Designing a minibinder against MraZ

The site considered here, on the transcriptional regulator MraZ from Acidimicrobiia, mixes nonpolar side chains with many carboxylates and several arginines. A binder has to cover the oily parts while leaving each charge with either water or a suitable partner.

The target sequence, which may be one domain of the protein, is: MAYFVGTHERQLDDKGRLALPVSFRTHLGDRCYLVHGENNCVRVVRAEDFEAMADELKERVKRGEVSKQYQRVIAANAAPAEFDRQGRVKVDDKLRQYAGLMPESKVFVIGNLDDIEIWSPERFERVTELGTTEIAGTL

The starting binder, with 63 residues and three helices, is: SVRFDDLTPAERRARVAEALRRHGPKSISEALSVIERVLARLGALPTLRINYFVMWRRAQRRQ

Predicted structure:
């Protein structure tokens, strides 16, 4: 099954690690990347998706189509990740600051069909309320 | 005049999807270029482009 779905509550530990649901880990594979998500969440993407984009970004820099500084910004704000023996990934300090994730706090791990999102509960509830109001009458 | 933060997530996705549909990119390089231009016009963080690239890649597999 290729889709990520559902809302899962998890706890960040004191080192910024959190366990992902087993089904999510199975669909991600052994490696993934943590990146900026919309509305200041952390998004977990499949390694193949991130690496395809990264490979092409490097080629575009070589061809002079985008700047080396542009590449540096993208790379500096992403993190490769692997699961430890307890099925946890580390969310580094920079990504935690971006997403407002505090040590030892509760977080929501959300399936978003093609990838996964990690949210502070406060931000997720705020976005969910706005989204419900705004999608009335749409597909 | 319209900024990224002024749009809902659905509106953001719709704008990117429309641009991708209109340009019909045939390569990863072309798709990233389309996404980058839309995000730049909206004032969005460049780090967010992966979110829309994943959307495009999934749409390609369904075709």
């Amino acid at each position: 099954m290729a889709y990520f779905v559902g809302t899962h509550e998890r706890q960040l530990d004191d080192k910024g690690r959190l366990a992902l649901p087993v089904s999510f880990r199975t669909h991600l594979g052994d490696r993934c990347y943590l990146v900026h998500g919309e509305n200041n969440c952390v998004r977990v993407v499949r390694a193949e998706d991130f690496e395809a984009m990264a490979d092409e970004l490097k080629e575009r820099v070589k061809r002079g189509e985008v700047s080396k500084q542009y590449q540096r910004v993208i790379a500096a704000n992403a993190a490769p990740a692997e699961f430890d023996r307890q099925g946890r990934v580390k969310v580094d300090d920079k990504l935690r600051q971006y997403a407002g994730l505090m040590p030892e706090s509760k977080v929501f791990v959300i399936g978003n069909l093609d990838d996964i999102e990690i949210w502070s509960p406060e931000r997720f509830e705020r976005v969910t309320e706005l989204g419900t109001t705004e999608i009335a009458g749409t597909l | 005049s319209v900024r990224f933060d002024d749009l809902t997530p659905a509106e953001r996705r719709a704008r990117v999807a429309e641009a991708l549909r209109r340009h019909g990119p045939k390569s990863i390089s072309e798709a990233l270029s389309v996404i980058e231009r839309v995000l730049a016009r909206l004032g969005a963080l460049p780090t967010l482009r992966i979110n829309y690239f994943v959307m495009w890649r999934r749409a390609q597999r369904r075709q």

All structures and changes in binding described here come from computation, not measurement. Each round mutates the reference, meaning the best binder so far, and is compared with it.

Round 1 changes Leu48 to Pro and Arg57 to His in the binder's third helix. Leu48 rests on target His36 and Gly37, while Arg57 forms a salt bridge with target Asp49 and a hydrogen bond to the backbone of target Glu48. The pair ranks far worse and is dropped. No reliable bound structure emerges. Proline may distort the helix, and histidine is shorter than arginine and usually uncharged, but their effects cannot be separated.

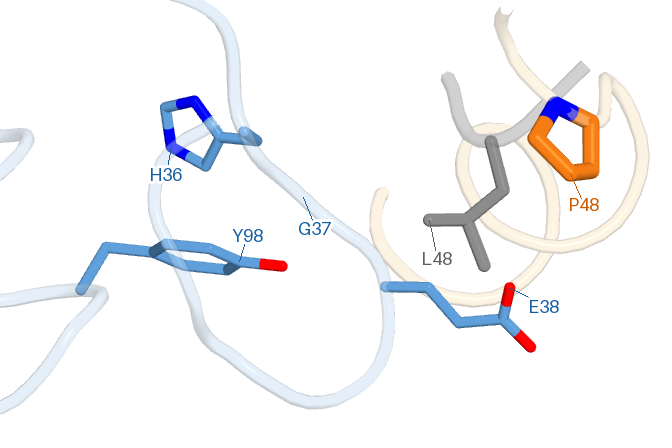
Leu48 to Pro, with the old side chain gray, the new one orange, and target His36, Gly37, Glu38 and Tyr98 blue. Only one of the repeated predictions is pictured each time, with dashes for its possible hydrogen bonds; the text counts only contacts that most of the models share.

Round 2 changes Arg58 to Lys in the third helix. The arginine pairs with target Asp49, touches target Asp114 and lies near the like charge of target Arg46. The mutation is predicted to be neutral, and the reference stands. Lysine stays beside Asp114 and Arg46, but its salt bridge disappears, as does the one from binder Arg61 to target Glu48. These bridges may contribute little, as is common where water competes for charges.

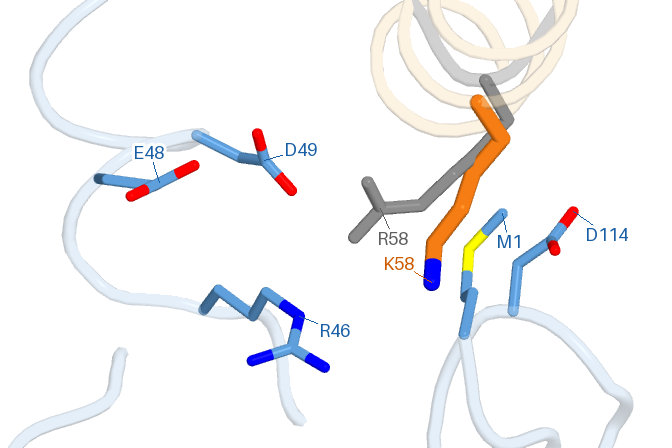
Arg58 to Lys, beside target Arg46, Glu48, Asp49 and Asp114.

Round 3 combines Arg12 to Phe in the first helix with Phe53 to Leu in the third. Arg12 hydrogen-bonds to target Asn39, and Phe53 lies against target Ala52 and Met53. The combination is computed to be strongly unfavorable and is discarded. The binder's placement becomes uncertain. Losing a hydrogen-bond donor, a broad aromatic face or both could be responsible.

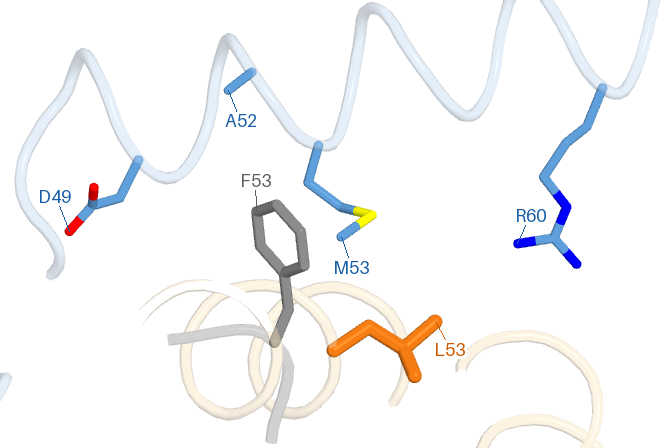
Phe53 to Leu, with target Asp49, Ala52, Met53 and Arg60.

Round 4 changes only Phe53 to Tyr, altering the ring that covers target Ala52 and Met53. This ranks far worse, so phenylalanine stays. The model offers no dependable complex. Tyrosine adds just a hydroxyl, which may be crowded here or stripped of water without gaining a partner.

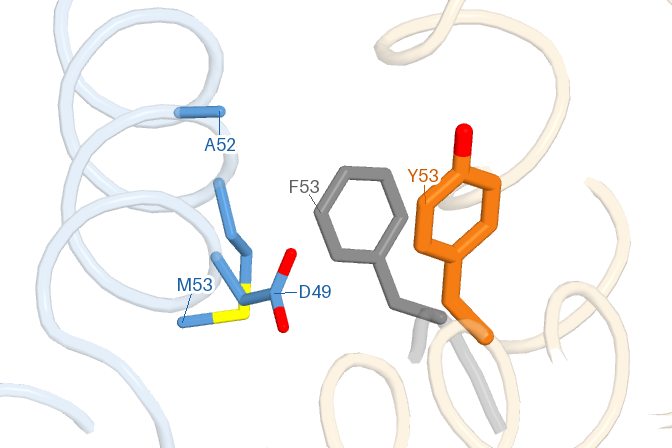
Phe53 to Tyr, laid onto the earlier design's pose near target Asp49, Ala52 and Met53.

Round 5 changes Glu36 to Met in the second helix, where the glutamate forms a salt bridge with target Arg60 and both touches and hydrogen-bonds to target Tyr70. The mutation is predicted to be highly deleterious and is rejected. No bound arrangement can be trusted. Methionine has comparable reach but no charge, suggesting that the carboxylate is what matters.

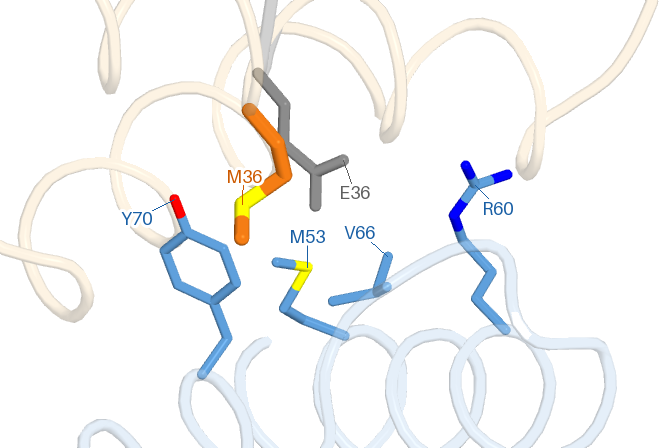
Glu36 to Met, among target Met53, Arg60, Val66 and Tyr70.

Round 6 changes Phe4 to Ile in the binder's opening loop, which only grazes target Glu38. The variant ranks about the same and is not adopted. Isoleucine makes no lasting target contact, and binder Glu36 loses its hydrogen bond to target Tyr70. Position 4 seems peripheral, and Glu36 may depend more on its charge than on that bond.

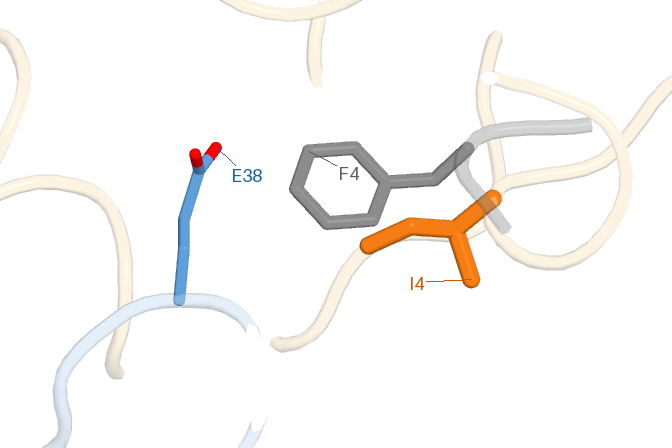
Phe4 to Ile, near target Glu38.

Round 7 changes Arg61 to Lys near the end of the third helix, where the arginine forms a salt bridge with target Glu48. The change is computed to be favorable, and this design becomes the reference. Lysine makes the same bridge, so the contacts do not explain the gain.

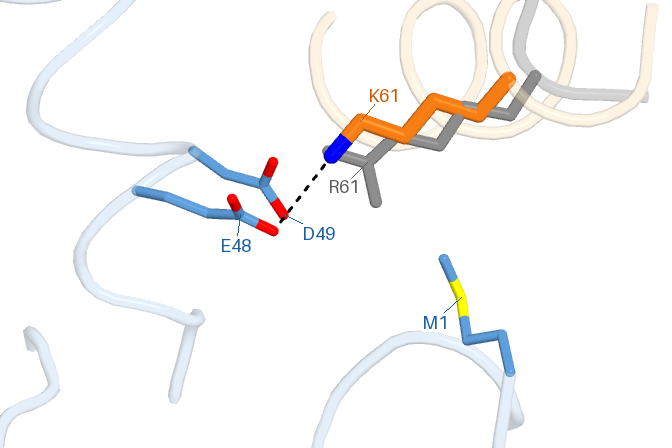
Arg61 to Lys, with target Met1, Glu48 and Asp49.

Round 8 changes Arg49 to Val in the third helix. The arginine leans on target Tyr70 and hydrogen-bonds to it, but also sits close to the positive target Arg60. The variant ranks far worse and is set aside. Its position on the target is unresolved. In this sequence, losing the Tyr70 contacts may cost more than relieving the repulsion returns.

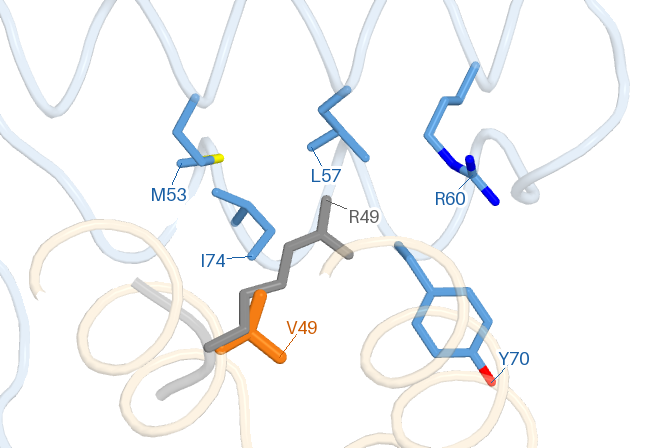
Arg49 to Val, among target Met53, Arg60, Tyr70 and Ile74.

Round 9 joins Glu36 to Lys with Phe53 to Tyr. In the reference, Glu36 pairs with target Arg60, and Phe53 covers target Ala52 and Met53. Together the mutations are predicted to be strongly deleterious, and neither is kept. No credible complex forms in the model. Lysine would presumably repel Arg60, but the tyrosine alone was already very costly, so the charge reversal's share is unknown.

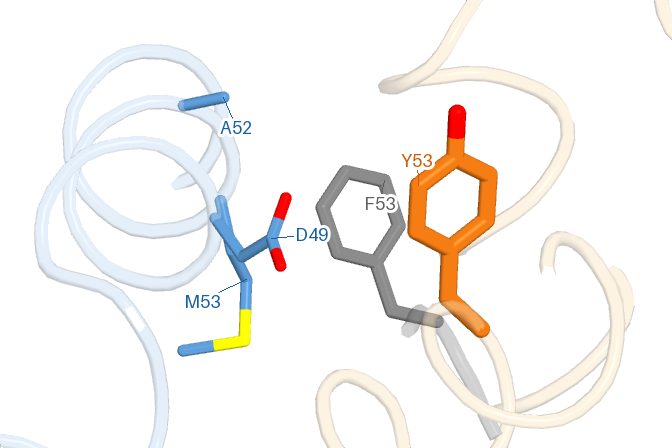
Phe53 to Tyr, superimposed on the earlier design's pose beside target Asp49, Ala52 and Met53.

Round 10 changes Arg62 to Leu at the tip of the third helix, where the reference has a salt bridge to target Asp114. This ranks worse, and arginine remains. Leucine merely brushes target Met1 and Tyr3. Binder Arg49 gains contact with target Ile74, but binder Thr8 loses a hydrogen bond to target Glu134 and binder Arg13 a bridge to target Glu38. The new nonpolar contacts probably fail to repay the polar ones lost.

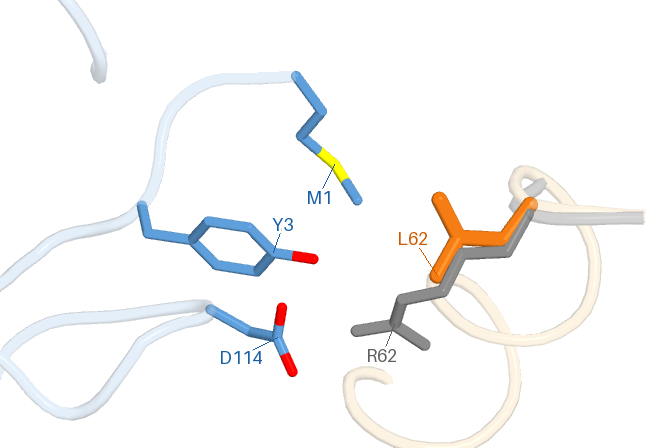
Arg62 to Leu, near target Met1, Tyr3 and Asp114.

Round 11 combines Ala17 to Arg with Arg49 to Val. Ala17, in the first helix, has no persistent target contact, while Arg49 engages target Tyr70 close to target Arg60. The pair is predicted to be strongly beneficial, and both mutations enter the reference. Val49 now touches target Ile74, while Arg17 finds no regular partner on the target. Binder Arg13, Thr47 and Val54 lose contacts with target Glu38, Ile74 and Asp49, respectively.

Compare round 8, where the same valine on the same reference ranked far worse. Arg17 makes the difference, yet the contacts do not show how. It might restore overall charge or steady the fold, letting the removal of a repulsion pay off. Since Arg17 is not tested alone, we cannot tell whether the valine itself helps.

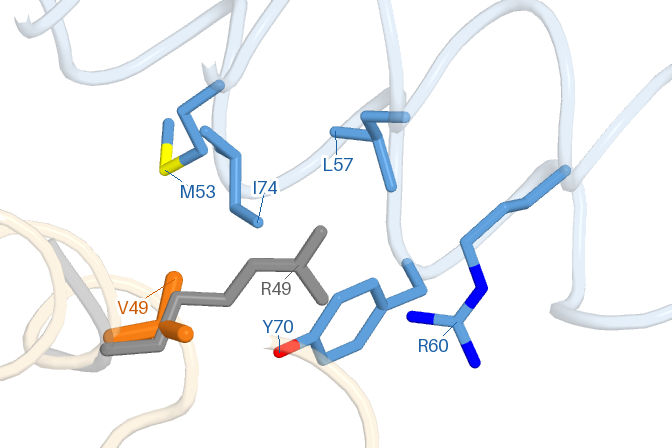
Arg49 to Val, with target Met53, Leu57, Arg60, Tyr70 and Ile74.

Round 12 changes Ile28 to Lys in the second helix, where isoleucine rests against target Glu56. The mutation is computed to be very unfavorable and is dropped. Lysine still touches Glu56 but forms no salt bridge, and binder Thr8, Arg57 and Arg58 lose their packing against target Glu134, Asp49 and Met1, respectively. Such scattered losses suggest that isoleucine helps seat the whole binder. A nearby opposite charge does not guarantee an ion pair.

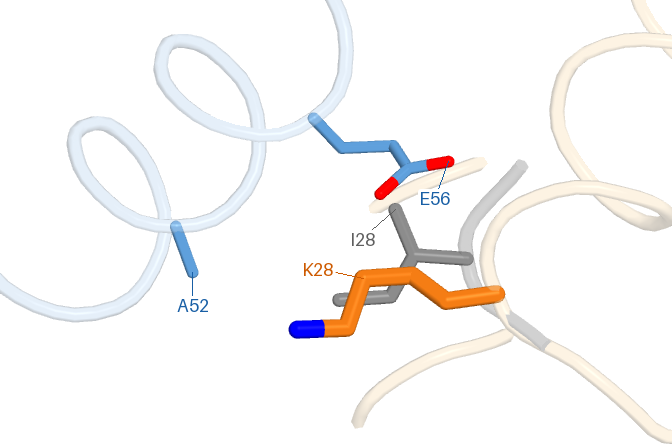
Ile28 to Lys, beside target Ala52 and Glu56.

Round 13 changes Ile28 to Met and Thr47 to Val. Ile28 contacts target Glu56, while Thr47, early in the third helix, hydrogen-bonds to target His36 and nestles against it and target Val73 and Asn77. The design ranks far worse, leaving the reference unchanged. It cannot be placed with confidence. Valine keeps threonine's shape but lacks its hydroxyl, a plausible cause, though the methionine could equally be at fault.

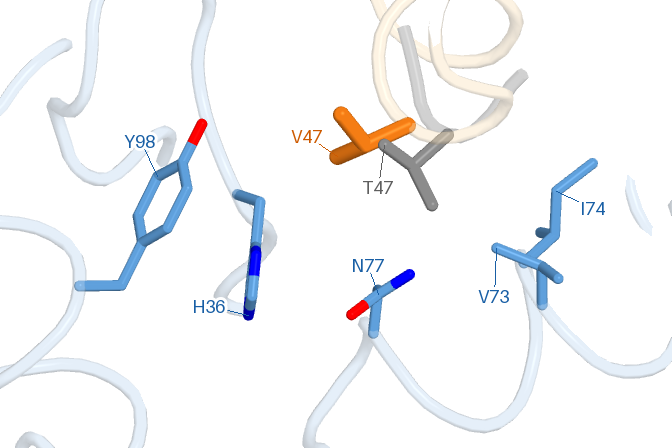
Thr47 to Val, among target His36, Val73, Ile74 and Asn77.

Round 14 changes Thr47 to Gln and Val49 to Phe. Thr47 again starts with its bond to target His36, and Val49 lies against target Ile74. This pair is predicted to be severely deleterious and is rejected. The bound geometry is unreliable. Both replacements are larger, so either might crowd the start of the helix away from the target.

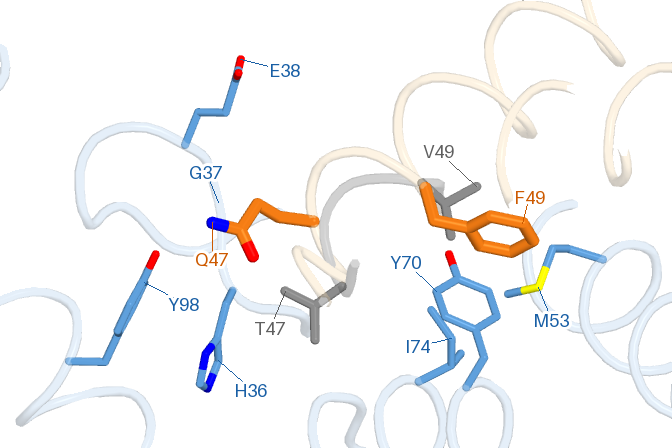
Thr47 to Gln and Val49 to Phe, with target His36, Met53, Tyr70 and Ile74.

Round 15 changes Tyr52 to Phe in the third helix, where tyrosine hydrogen-bonds to target Glu38. The result is computed to be strongly unfavorable, so tyrosine is retained. The model settles on no convincing complex. Only the hydroxyl is removed, which points to its bond with Glu38 as an important anchor.

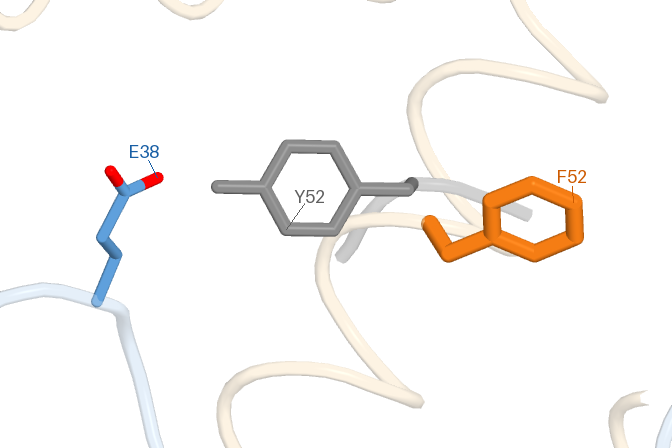
Tyr52 to Phe, laid onto the earlier design's pose next to target Glu38.

Round 16 changes Leu45 to Pro in the loop before the third helix, where leucine makes glancing contact with target Tyr98. The variant ranks better and becomes the reference. Proline has no sustained target contact, binder Ser29 loses a hydrogen bond to target Glu56, and binder Ile50 no longer touches target Val45. The contacts thus offer no explanation, but proline may stiffen the loop in a shape suited to binding.

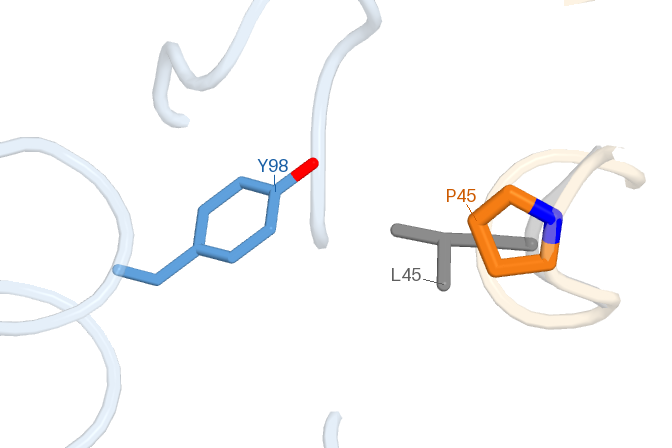
Leu45 to Pro, near target Tyr98.

Round 17 changes Pro46 to Lys at the start of the third helix, where proline sits against target Tyr70. The mutation is predicted to be neutral and is not carried forward. Lysine keeps that contact, and binder Val54 gains one with target Asp114. Its methylene chain can probably stand in for the proline ring.

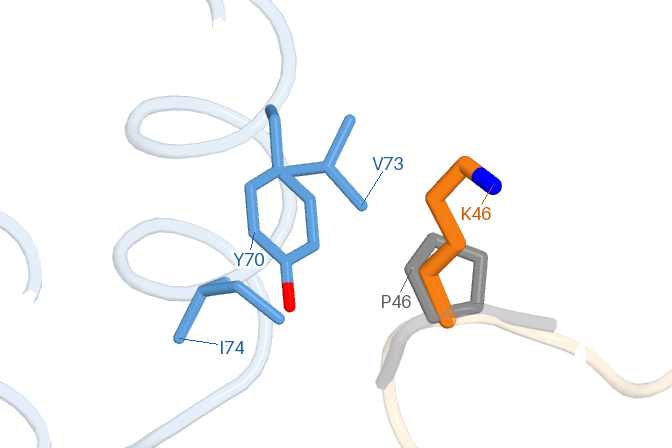
Pro46 to Lys, beside target Tyr70, Val73 and Ile74.

Round 18 changes Ser29 to Lys and Val49 to Ala. Ser29, in the second helix, touches target Glu56 and hydrogen-bonds to target Arg63 and Glu65, while Val49 now only skims target Met53 and Tyr70. The pair is computed to be unfavorable and is discarded. Ala49 keeps those faint contacts, whereas Lys29 lies against Glu56 and the like-charged Arg63 without serine's hydrogen bonds. Among other shifts, binder Arg13 replaces Arg12 in bridging to target Glu38. Repulsion at position 29 is a reasonable suspect, but the alanine may contribute.

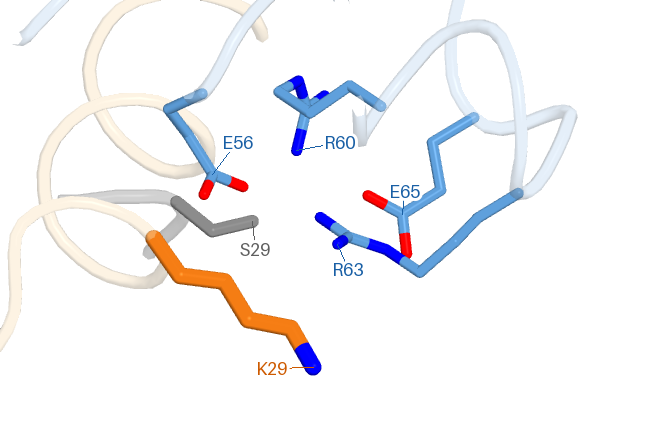
Ser29 to Lys, among target Glu56, Arg60, Arg63 and Glu65.

Round 19 changes Asn51 to Lys in the third helix. The asparagine hydrogen-bonds to target Arg43 and to the backbone of target His36 and Glu38. The variant ranks worse, and the reference holds. Lysine gains a salt bridge with Glu38 but gives up those bonds and brings its charge near Arg43. Some contacts appear elsewhere, while binder Thr47 parts from target His36 and binder Arg12 loses its bond to target Asn39. An amide, able to both donate and accept hydrogen bonds, probably fits these strands better.

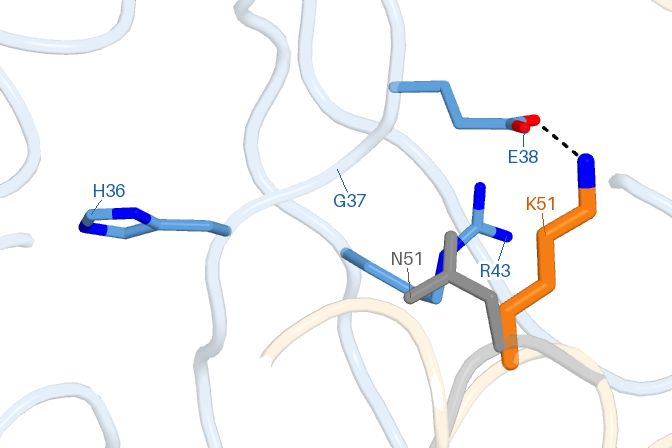
Asn51 to Lys, with target His36, Gly37, Glu38 and Arg43.

The best design overall is that of round 16, carrying Ala17 to Arg, Leu45 to Pro, Arg49 to Val and Arg61 to Lys. It ranks far better than the start, and its interface is predicted with confidence.

Its sequence is: SVRFDDLTPAERRARVREALRRHGPKSISEALSVIERVLARLGAPPTLVINYFVMWRRAQKRQ

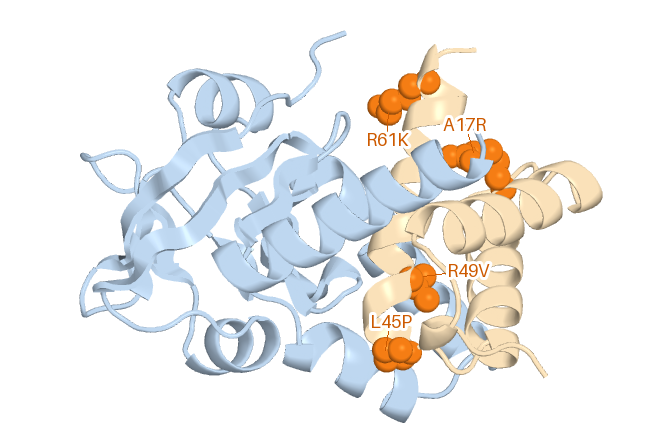
The whole final complex, with the target pale blue, the binder pale orange and the side chains that differ from the start as orange spheres.

The predictions favor a binder whose third helix carries most of the interface, with nonpolar packing bordered by well-placed polar groups. They favor phenylalanine at binder position 53, over target Ala52 and Met53, a patch that the unvaried binder Leu32 and Ile50 also help cover. Nearby, they favor the hydroxyl of Tyr52 for target Glu38 and the amide of Asn51 for the target backbone and Arg43. On the second helix, they favor an acid at position 36, facing target Arg60, and isoleucine over lysine at 28. At the binder's end, positive residues suit the acidic surface, with Arg62 reaching target Asp114, lysine preferred at 61 and either lysine or arginine acceptable at 58. Small hydrogen-bonding residues at 29 and 47 also look useful, though that evidence comes from paired mutations.

The predictions argue against adding a hydroxyl at binder position 53, removing the one at 52, making 36 or 62 nonpolar, or trading the hydrogen bonds at 51 for a charge. They favor valine at 49 only in company with Arg17, and proline in the loop at 45, so positions that make no steady contact with the target deserve attention too.